The starting design was a 63-residue minibinder against an NYN domain-containing protein from Seohaeicola.

Target sequence: MNAATGFARIRQDLAVAVLVDGENICADHAGQIGKAAEALGPVGVRRVYGNVARLAAWEAIAGFTPVHVAAAKNSADLRLTVDAMDLFLRAGYRHFLLASSDGDFTHLATYLRDNGAHVAGLGAERASLAFRAACHAFTTCDAAPLPVAPQTARSRTEKRVVAMLRAAGDSGLCLSQIGHRMLNEHGTSSSSLPERSWHGYLAARPHLFRCDPRGSTARVRL

Starting binder: MTEEEIEDILARRLRVSRKLARFLVRVFLKLRASIKKEIGDDSTDEEQVEYFVRQFNRFRRER

Predicted starting complex, target first:
């Protein structure tokens, strides 16, 4: 007996699997994702992966199935990867739309493409060149909007970065130094931040931090 | 532990082809830092691979 009522009779080799990394793709892009997917063919599944808090806005979006994973880091990536493999190997899907801005799915896209699937990507302009190159087609969207930081009180994380930069003085610190120290000294990874990156986190708080323009040598100061 | 050793373990433990195991080594290596953070920075390579295998099988719901 099938566990899924309403199972559609779609030729699976024509069906499109839409897999969205909800940890870094905002629900505002659901329309763009839907349009890109429909251009590929009839959509068989639409899934968005992330922890409960990150997927709250997706619950209002018709057609996308939230797949909740624990807050443990990279659980969403692994679950999406396992689902893609299951859809390809067991369900016979041959068309995939992978939506992510991190580029973490380069190897998944390469594996699927090398094995005869059509793989389209969607993500922010800053998605890695490797991920974009692994896809047959890539649609650029704006970066996921970052939440506006609370403006009334410093969080524990803000206080710790402020103290770190105060100790560093006028020379400031580069993003990698901040990330390394925050993880090692306080257990705070960039993936736990609302912005999911130290650059995004610090740039969203210009009343506290002066950030150099983006670049490999960018530094941050009070 | 070498990537070839990890590949061999994944092929056997997950009962997948060598081609698929080679891809899964890439996934494991990408996630390795997060796995260490989850199970301990002092974890061995073997413990990290075992964690990956358990998580993979949990998500597969395979026998």
């Amino acid at each position: 007996m099938n566990a899924a009522t309403g199972f559609a009779r779609i030729r699976q080799d024509l069906a499109v699997a839409v897999l969205v990394d909800g940890e870094n793709i905002c629900a505002d892009h659901a329309g763009q994702i839907g349009k890109a997917a429909e251009a590929l063919g009839p959509v068989g599944v639409r899934r968005v992966y992330g922890n409960v808090a990150r997927l709250a806005a997706w619950e209002a979006i018709a057609g996308f199935t939230p797949v909740h994973v624990a807050a443990a880091k990279n659980s969403a990536d692994l679950r999406l990867t396992v689902d893609a493999m299951d859809l390809f190997l067991r369900a016979g899907y041959r068309h995939f739309l992978l939506a992510s801005s991190d580029g973490d799915f380069t190897h998944l896209a390469t594996y699927l493409r090398d094995n005869g699937a059509h793989v389209a990507g969607l993500g922010a302009e800053r998605a890695s060149l490797a991920f974009r190159a692994a896809c047959h087609a890539f649609t650029t969207c704006d970066a996921a909007p970052l939440p506006v930081a609370p403006q009334t009180a410093r969080s524990r994380t803000e206080k710790r970065v402020v103290a770190m930069l105060r100790a560093a003085g006028d020379s400031g610190l580069c993003l990698s130094q901040i990330g390394h120290r925050m993880l090692n000294e306080h257990g705070t990874s960039s993936s736990s931040l609302p912005e999911r990156s130290w650059h995004g986190y610090l740039a969203a708080r210009p009343h506290l931090f002066r950030c150099d323009p983006r670049g490999s040598t960018a530094r941050v100061r009070l | 532990m070498t990537e070839e050793e990890i590949e061999d373990i994944l092929a056997r433990r997950l009962r997948v082809s060598r081609k698929l195991a080679r891809f899964l080594v890439r996934v494991f290596l990408k996630l390795r830092a997060s796995i260490k953070k989850e199970i301990g920075d002092d974890s061995t390579d073997e413990e990290q691979v075992e964690y990956f295998v358990r998580q993979f099988n949990r998500f597969r719901r395979e026998r």

The binder lay with its second and third helices against the target. From helix 2, L20 and F23 covered a largely hydrophobic patch around target M85 and Y111, while K30 formed a salt bridge with target D77. From helix 3, F52, F56 and F59 lined the target helix carrying L78 and V82.

All structures and binding effects described here were computed, not measured. Each step edited the best design so far, the incumbent.

## Step 1: F23S

F23S was predicted to be severely damaging. In helix 2, F23 had packed against target T81, M85, H107, L108 and Y111, and with serine no reliable pose emerged. A small polar side chain probably left this patch unfilled. The starting design remained the incumbent.

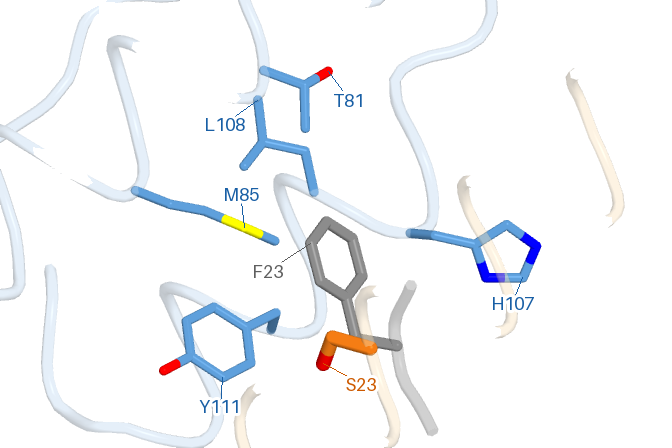
F23S near target T81, M85, H107, L108 and Y111, with the old side chain gray, the new one orange and target residues blue. In every panel, a dashed line is a polar contact in that particular model; the description keeps to bonds found in a majority of the models.

## Step 2: F23L

F23L outperformed the start by a wide margin in silico and became the incumbent. Leucine gave up target M85 but kept T81, H107, L108 and Y111, and binder K19 gained packing against Y111. The patch seems to need hydrophobic bulk, with leucine perhaps fitting more comfortably than a rigid ring.

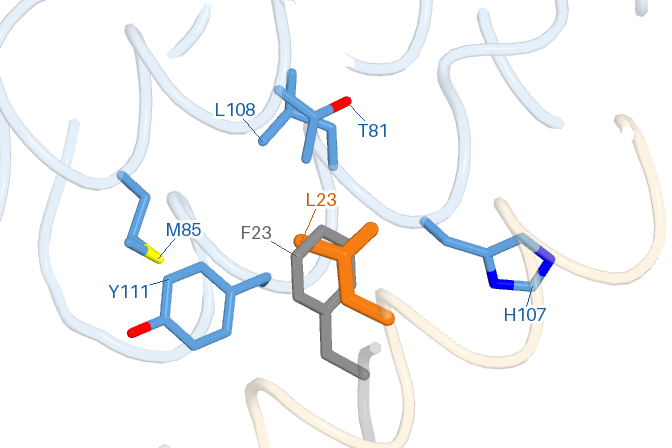
F23L among target T81, M85, H107, L108 and Y111.

## Step 3: L20Q and L23E

Together, L20Q and L23E were predicted to destabilize the complex greatly, and both were discarded. The leucines had covered the patch around target M85, L108 and Y111, and their replacements yielded no dependable pose. Burying an amide and a charge there was probably costly, though their shares cannot be separated.

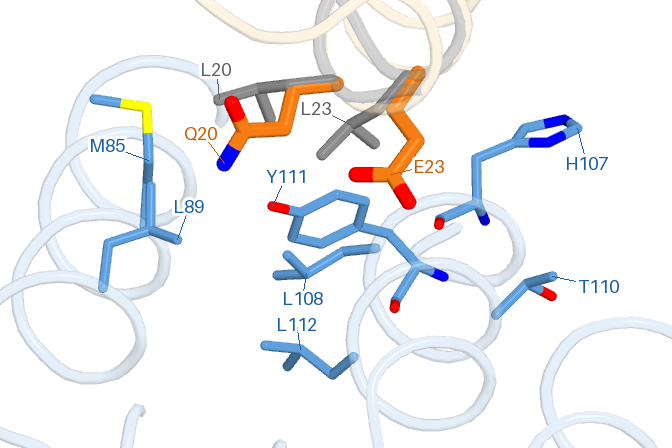
L20Q and L23E laid onto the earlier pose, near target M85, H107, L108 and Y111.

## Step 4: R63A

R63A was expected to help and was carried forward. The binder's terminal arginine had packed against target D83 and D86 and formed a salt bridge with D86, but it also sat near the positive target R90. Alanine kept only the packing on D86. Relief from repulsion may have outweighed the lost bridge.

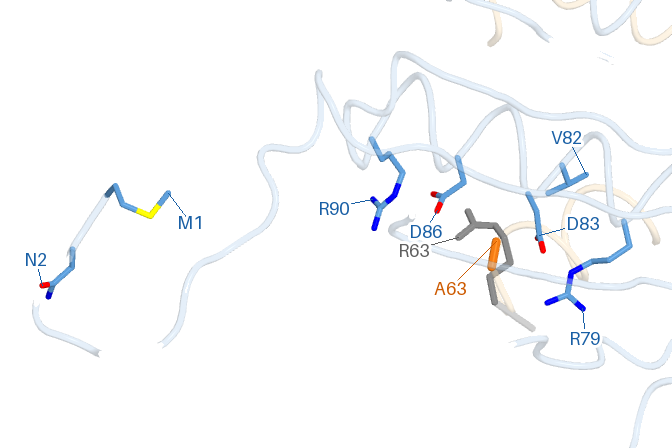
R63A near target D83, D86 and R90.

## Step 5: L31M and E62Q

With L31M and E62Q, the binder was predicted to bind more tightly, making it the new incumbent. In helix 2, methionine packed against target N74 and L78, as leucine had. In helix 3, glutamine replaced a salt bridge to target R79 with a hydrogen bond. These contacts do not clearly explain the gain, and neither edit can be credited alone.

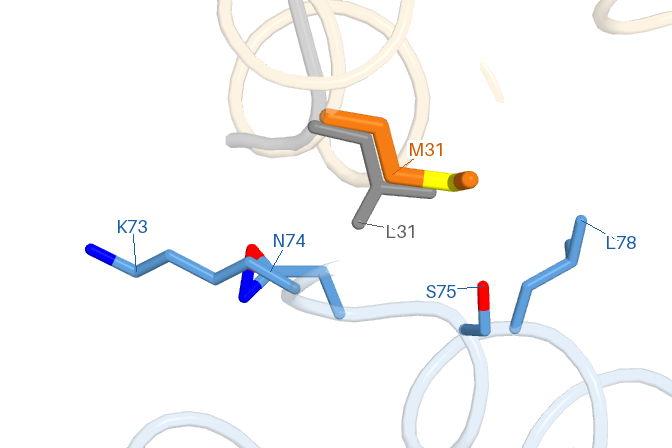
L31M beside target K73, N74, S75 and L78.

## Step 6: K19S

K19S was predicted to be tolerated, with essentially no change, so the incumbent stood. Both lysine and serine packed against target Y111, suggesting that this helix 2 position needed neither length nor charge.

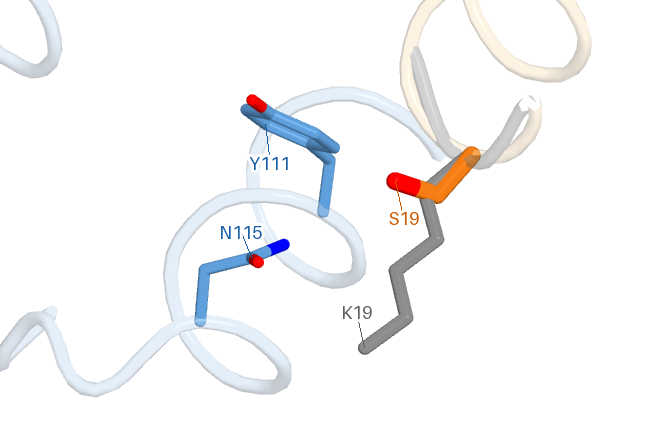
K19S near target Y111 and N115, with the old binder laid onto the new pose.

## Step 7: K19S, R26K, S34G and D41Q

The combination of K19S, R26K, S34G and D41Q was predicted to be advantageous, and all four were kept. Binder S19 still met target Y111, and K26 met target H107 as arginine had. G34 grazed target A72 and K73, where serine had grazed only K73. Position 41, in a binder loop, made no lasting contact either way.

Elsewhere, binder M31 gained target S75 and binder Y51 gained target A72. Closer seating against this stretch may explain the improvement. K19S alone had been neutral, and the other edits were not isolated.

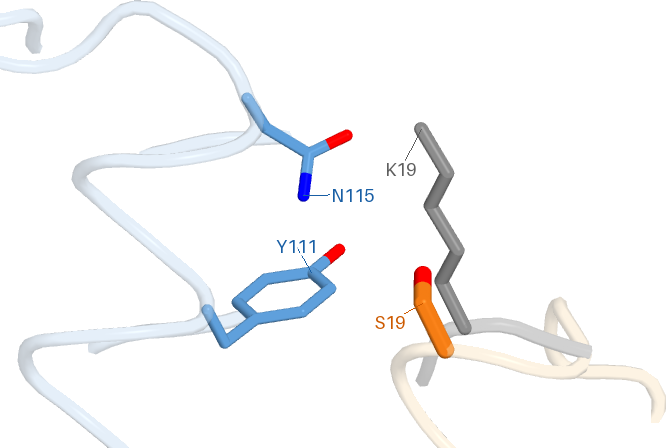
K19S, one of this step's edits, near target Y111 and N115.

## Step 8: M31V

M31V underperformed in silico and was dropped. Methionine had reached target N74, S75 and L78, whereas valine reached only N74. Packing between binder K30 and target N74 also disappeared, as did that between binder Y51 and target A72. Valine was probably too short for a gap that both leucine and methionine could span to L78.

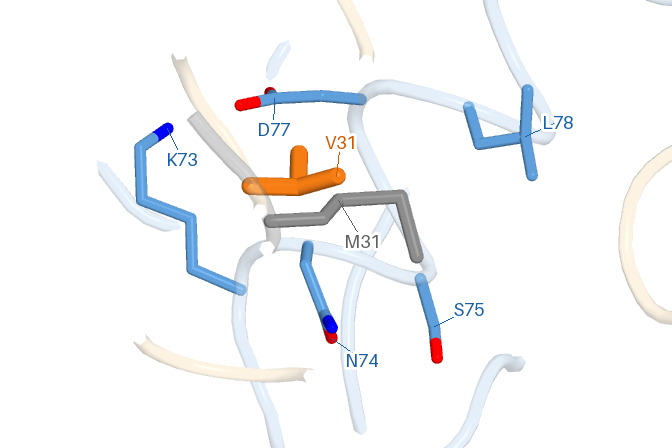
M31V near target N74, S75 and L78.

## Step 9: L24H

L24H was expected to hurt badly, leaving the incumbent in place. L24, in helix 2, had only brushed target L78 and T81, yet histidine left no credible pose. Such light contact hardly explains the result, although a polar ring may have disrupted packing within the binder or beside the interface.

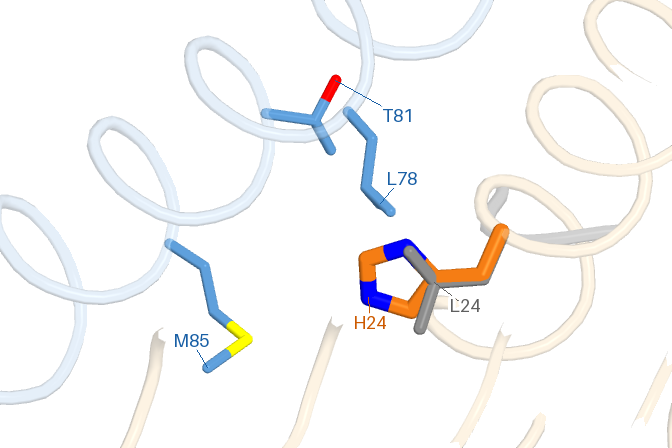
L24H laid onto the earlier pose, near target L78, T81 and M85.

## Step 10: V27L, K30T, F59D and A63N

A variant carrying V27L, K30T, F59D and A63N was predicted to bind far more weakly and was set aside. No trustworthy pose remained. Binder V27 had packed on target L78, K30 had paired with target D77 and D104, F59 had covered target V69, L78, R79 and V82, and A63 had touched target D86. Removing the lysine's charge and putting aspartate on a greasy surface are both plausible causes, but neither was isolated here.

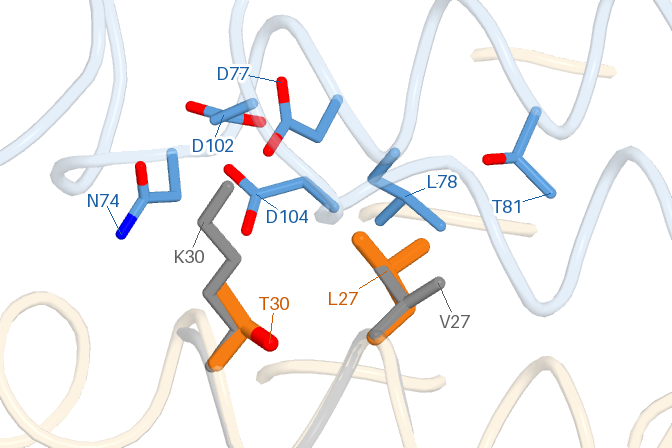
K30T and V27L laid onto the earlier pose, near target N74, D77, L78 and D104.

## Step 11: K30Y

K30Y was predicted to destabilize the complex substantially and was not kept. Tyrosine still packed against target N74 and D104, but lost lysine's salt bridges to D77 and D104 and its backbone hydrogen bond with N74. Binder L23 also lost target T81, and binder M31 lost target S75. This acidic site appears to need a positive partner, which bulk alone could not replace.

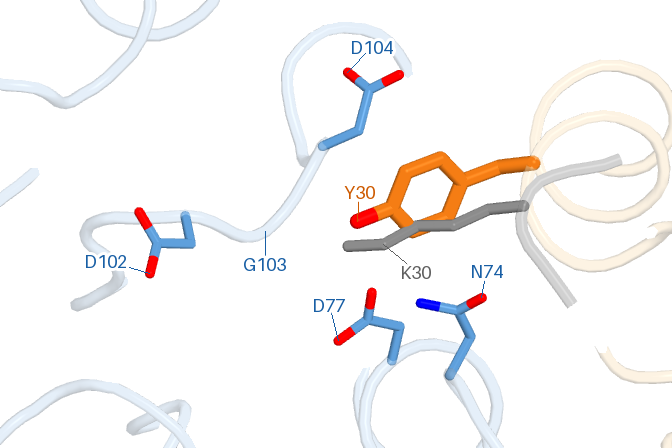
K30Y beside target N74, D77 and D104.

## Step 12: R58K

In silico, R58K performed about as well as the incumbent, which stayed. The helix 3 arginine had only skimmed target A71, and lysine made no persistent contact. The swap preserved the charge and probably had little interface to disturb.

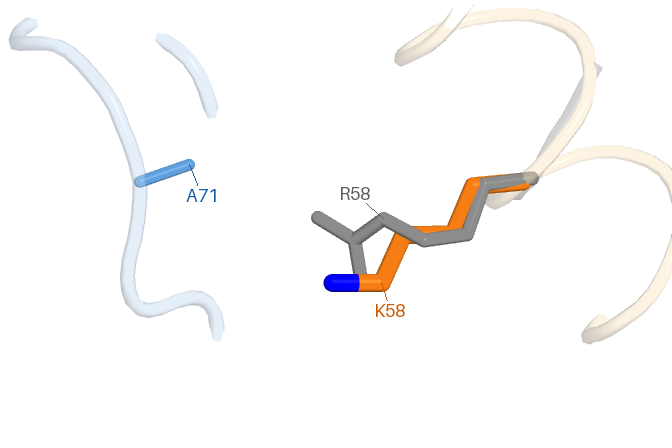
R58K near target A71.

## Step 13: K30N, F56G, Q62Y and A63W

Combining K30N, F56G, Q62Y and A63W was predicted to be highly damaging, and none was retained. The variant had no convincing pose. The edits replaced the lysine paired with target D77 and D104, the ring covering target V82 and M85, the glutamine bonded to target R79 and the alanine beside target D86. Lost charge pairing, lost packing or a helix loosened by glycine could each have contributed.

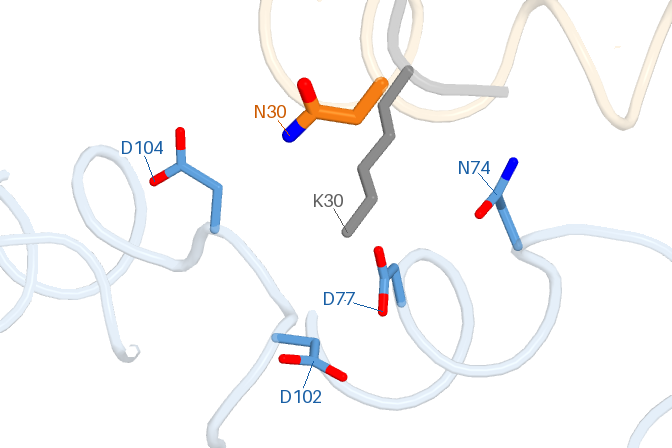
K30N near target N74, D77, D102 and D104.

## Step 14: F56N

F56N underperformed sharply in silico, so the incumbent held. From helix 3, the phenylalanine had packed against target V82 and M85, and with asparagine the binder found no reliable placement. A small amide was probably a poor cover for these nonpolar side chains.

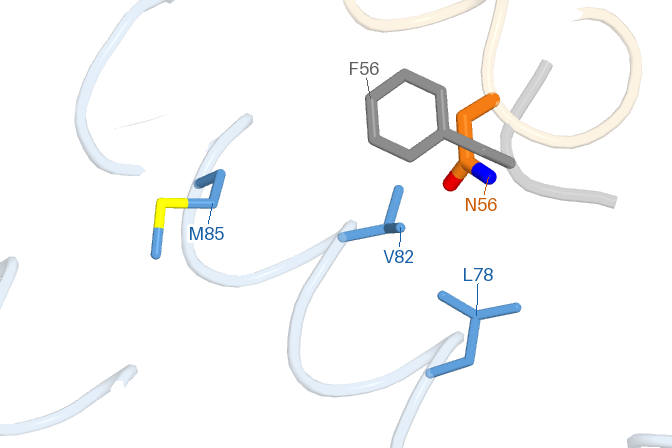
F56N near target L78, V82 and M85.

## Step 15: R32L

R32L was predicted to be tolerated without clear benefit and was not adopted. Neither side chain at this helix 2 position made sustained contact with the target, which probably explains why losing the charge mattered so little.

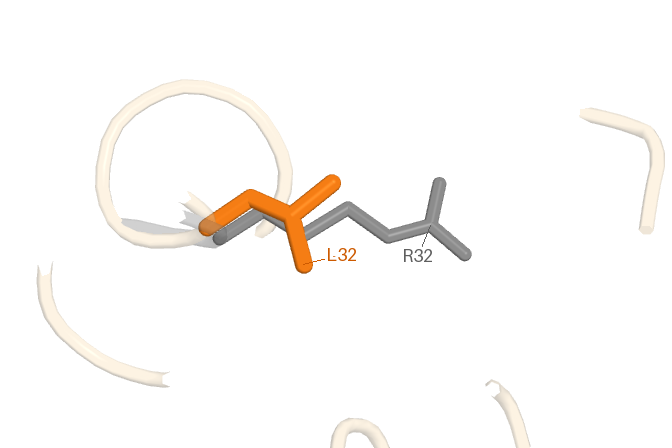
R32L, with no target residue close enough to be drawn.

## Step 16: Q55Y

Q55Y was expected to hurt considerably and was rejected. In helix 3, glutamine had lightly touched target A71 and L78. Tyrosine packed on L78 and hydrogen-bonded to target S75, but binder M31 lost S75 and binder Y51 lost target A72. The larger ring may have made its contacts by displacing more useful ones.

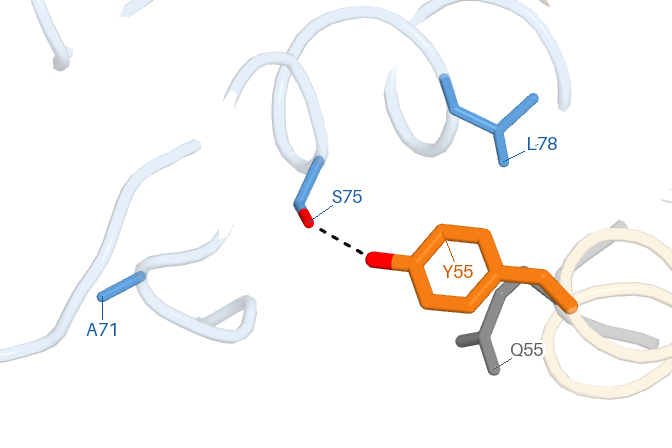
Q55Y beside target A71, S75 and L78.

## What this target wants

The best design came from step 7 and carried K19S, F23L, R26K, L31M, S34G, D41Q, E62Q and R63A. It far outperformed the start in silico, with a confidently modelled interface.

Final binder: MTEEEIEDILARRLRVSRSLARLLVKVFLKMRAGIKKEIGQDSTDEEQVEYFVRQFNRFRRQA

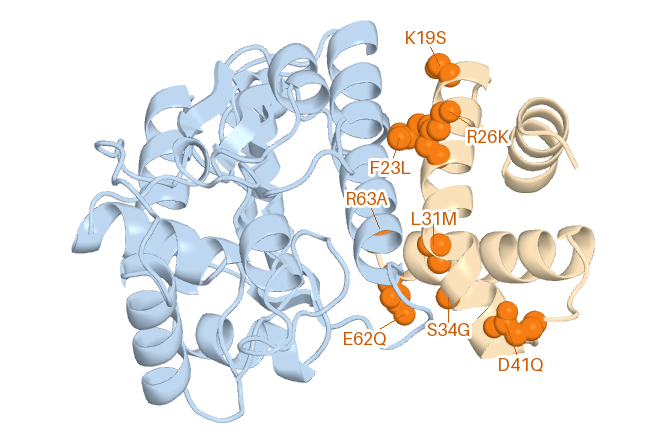
The final complex, with the target pale blue, the binder pale orange and side chains that differ from the start as orange spheres.

The predictions favor a continuous hydrophobic face. Binder L20 and L23 covered the patch around target M85 and Y111, with leucine preferred at 23 over phenylalanine and serine. Binder V27, F52, F56 and F59 covered the target helix from L78 to M85, and the ring at 56 could not be traded for asparagine. They also favor lysine at binder position 30, facing target D77 and D104, and a side chain at 31 long enough to reach target L78.

At the edges, the predictions preferred alanine to arginine at binder position 63, near target R90, and tolerated the swaps tried at 19, 32 and 58. They argue against polar or charged residues in the hydrophobic face, histidine at 24, removing the charge at 30 and adding a bulky ring at 55, even one that makes new contacts.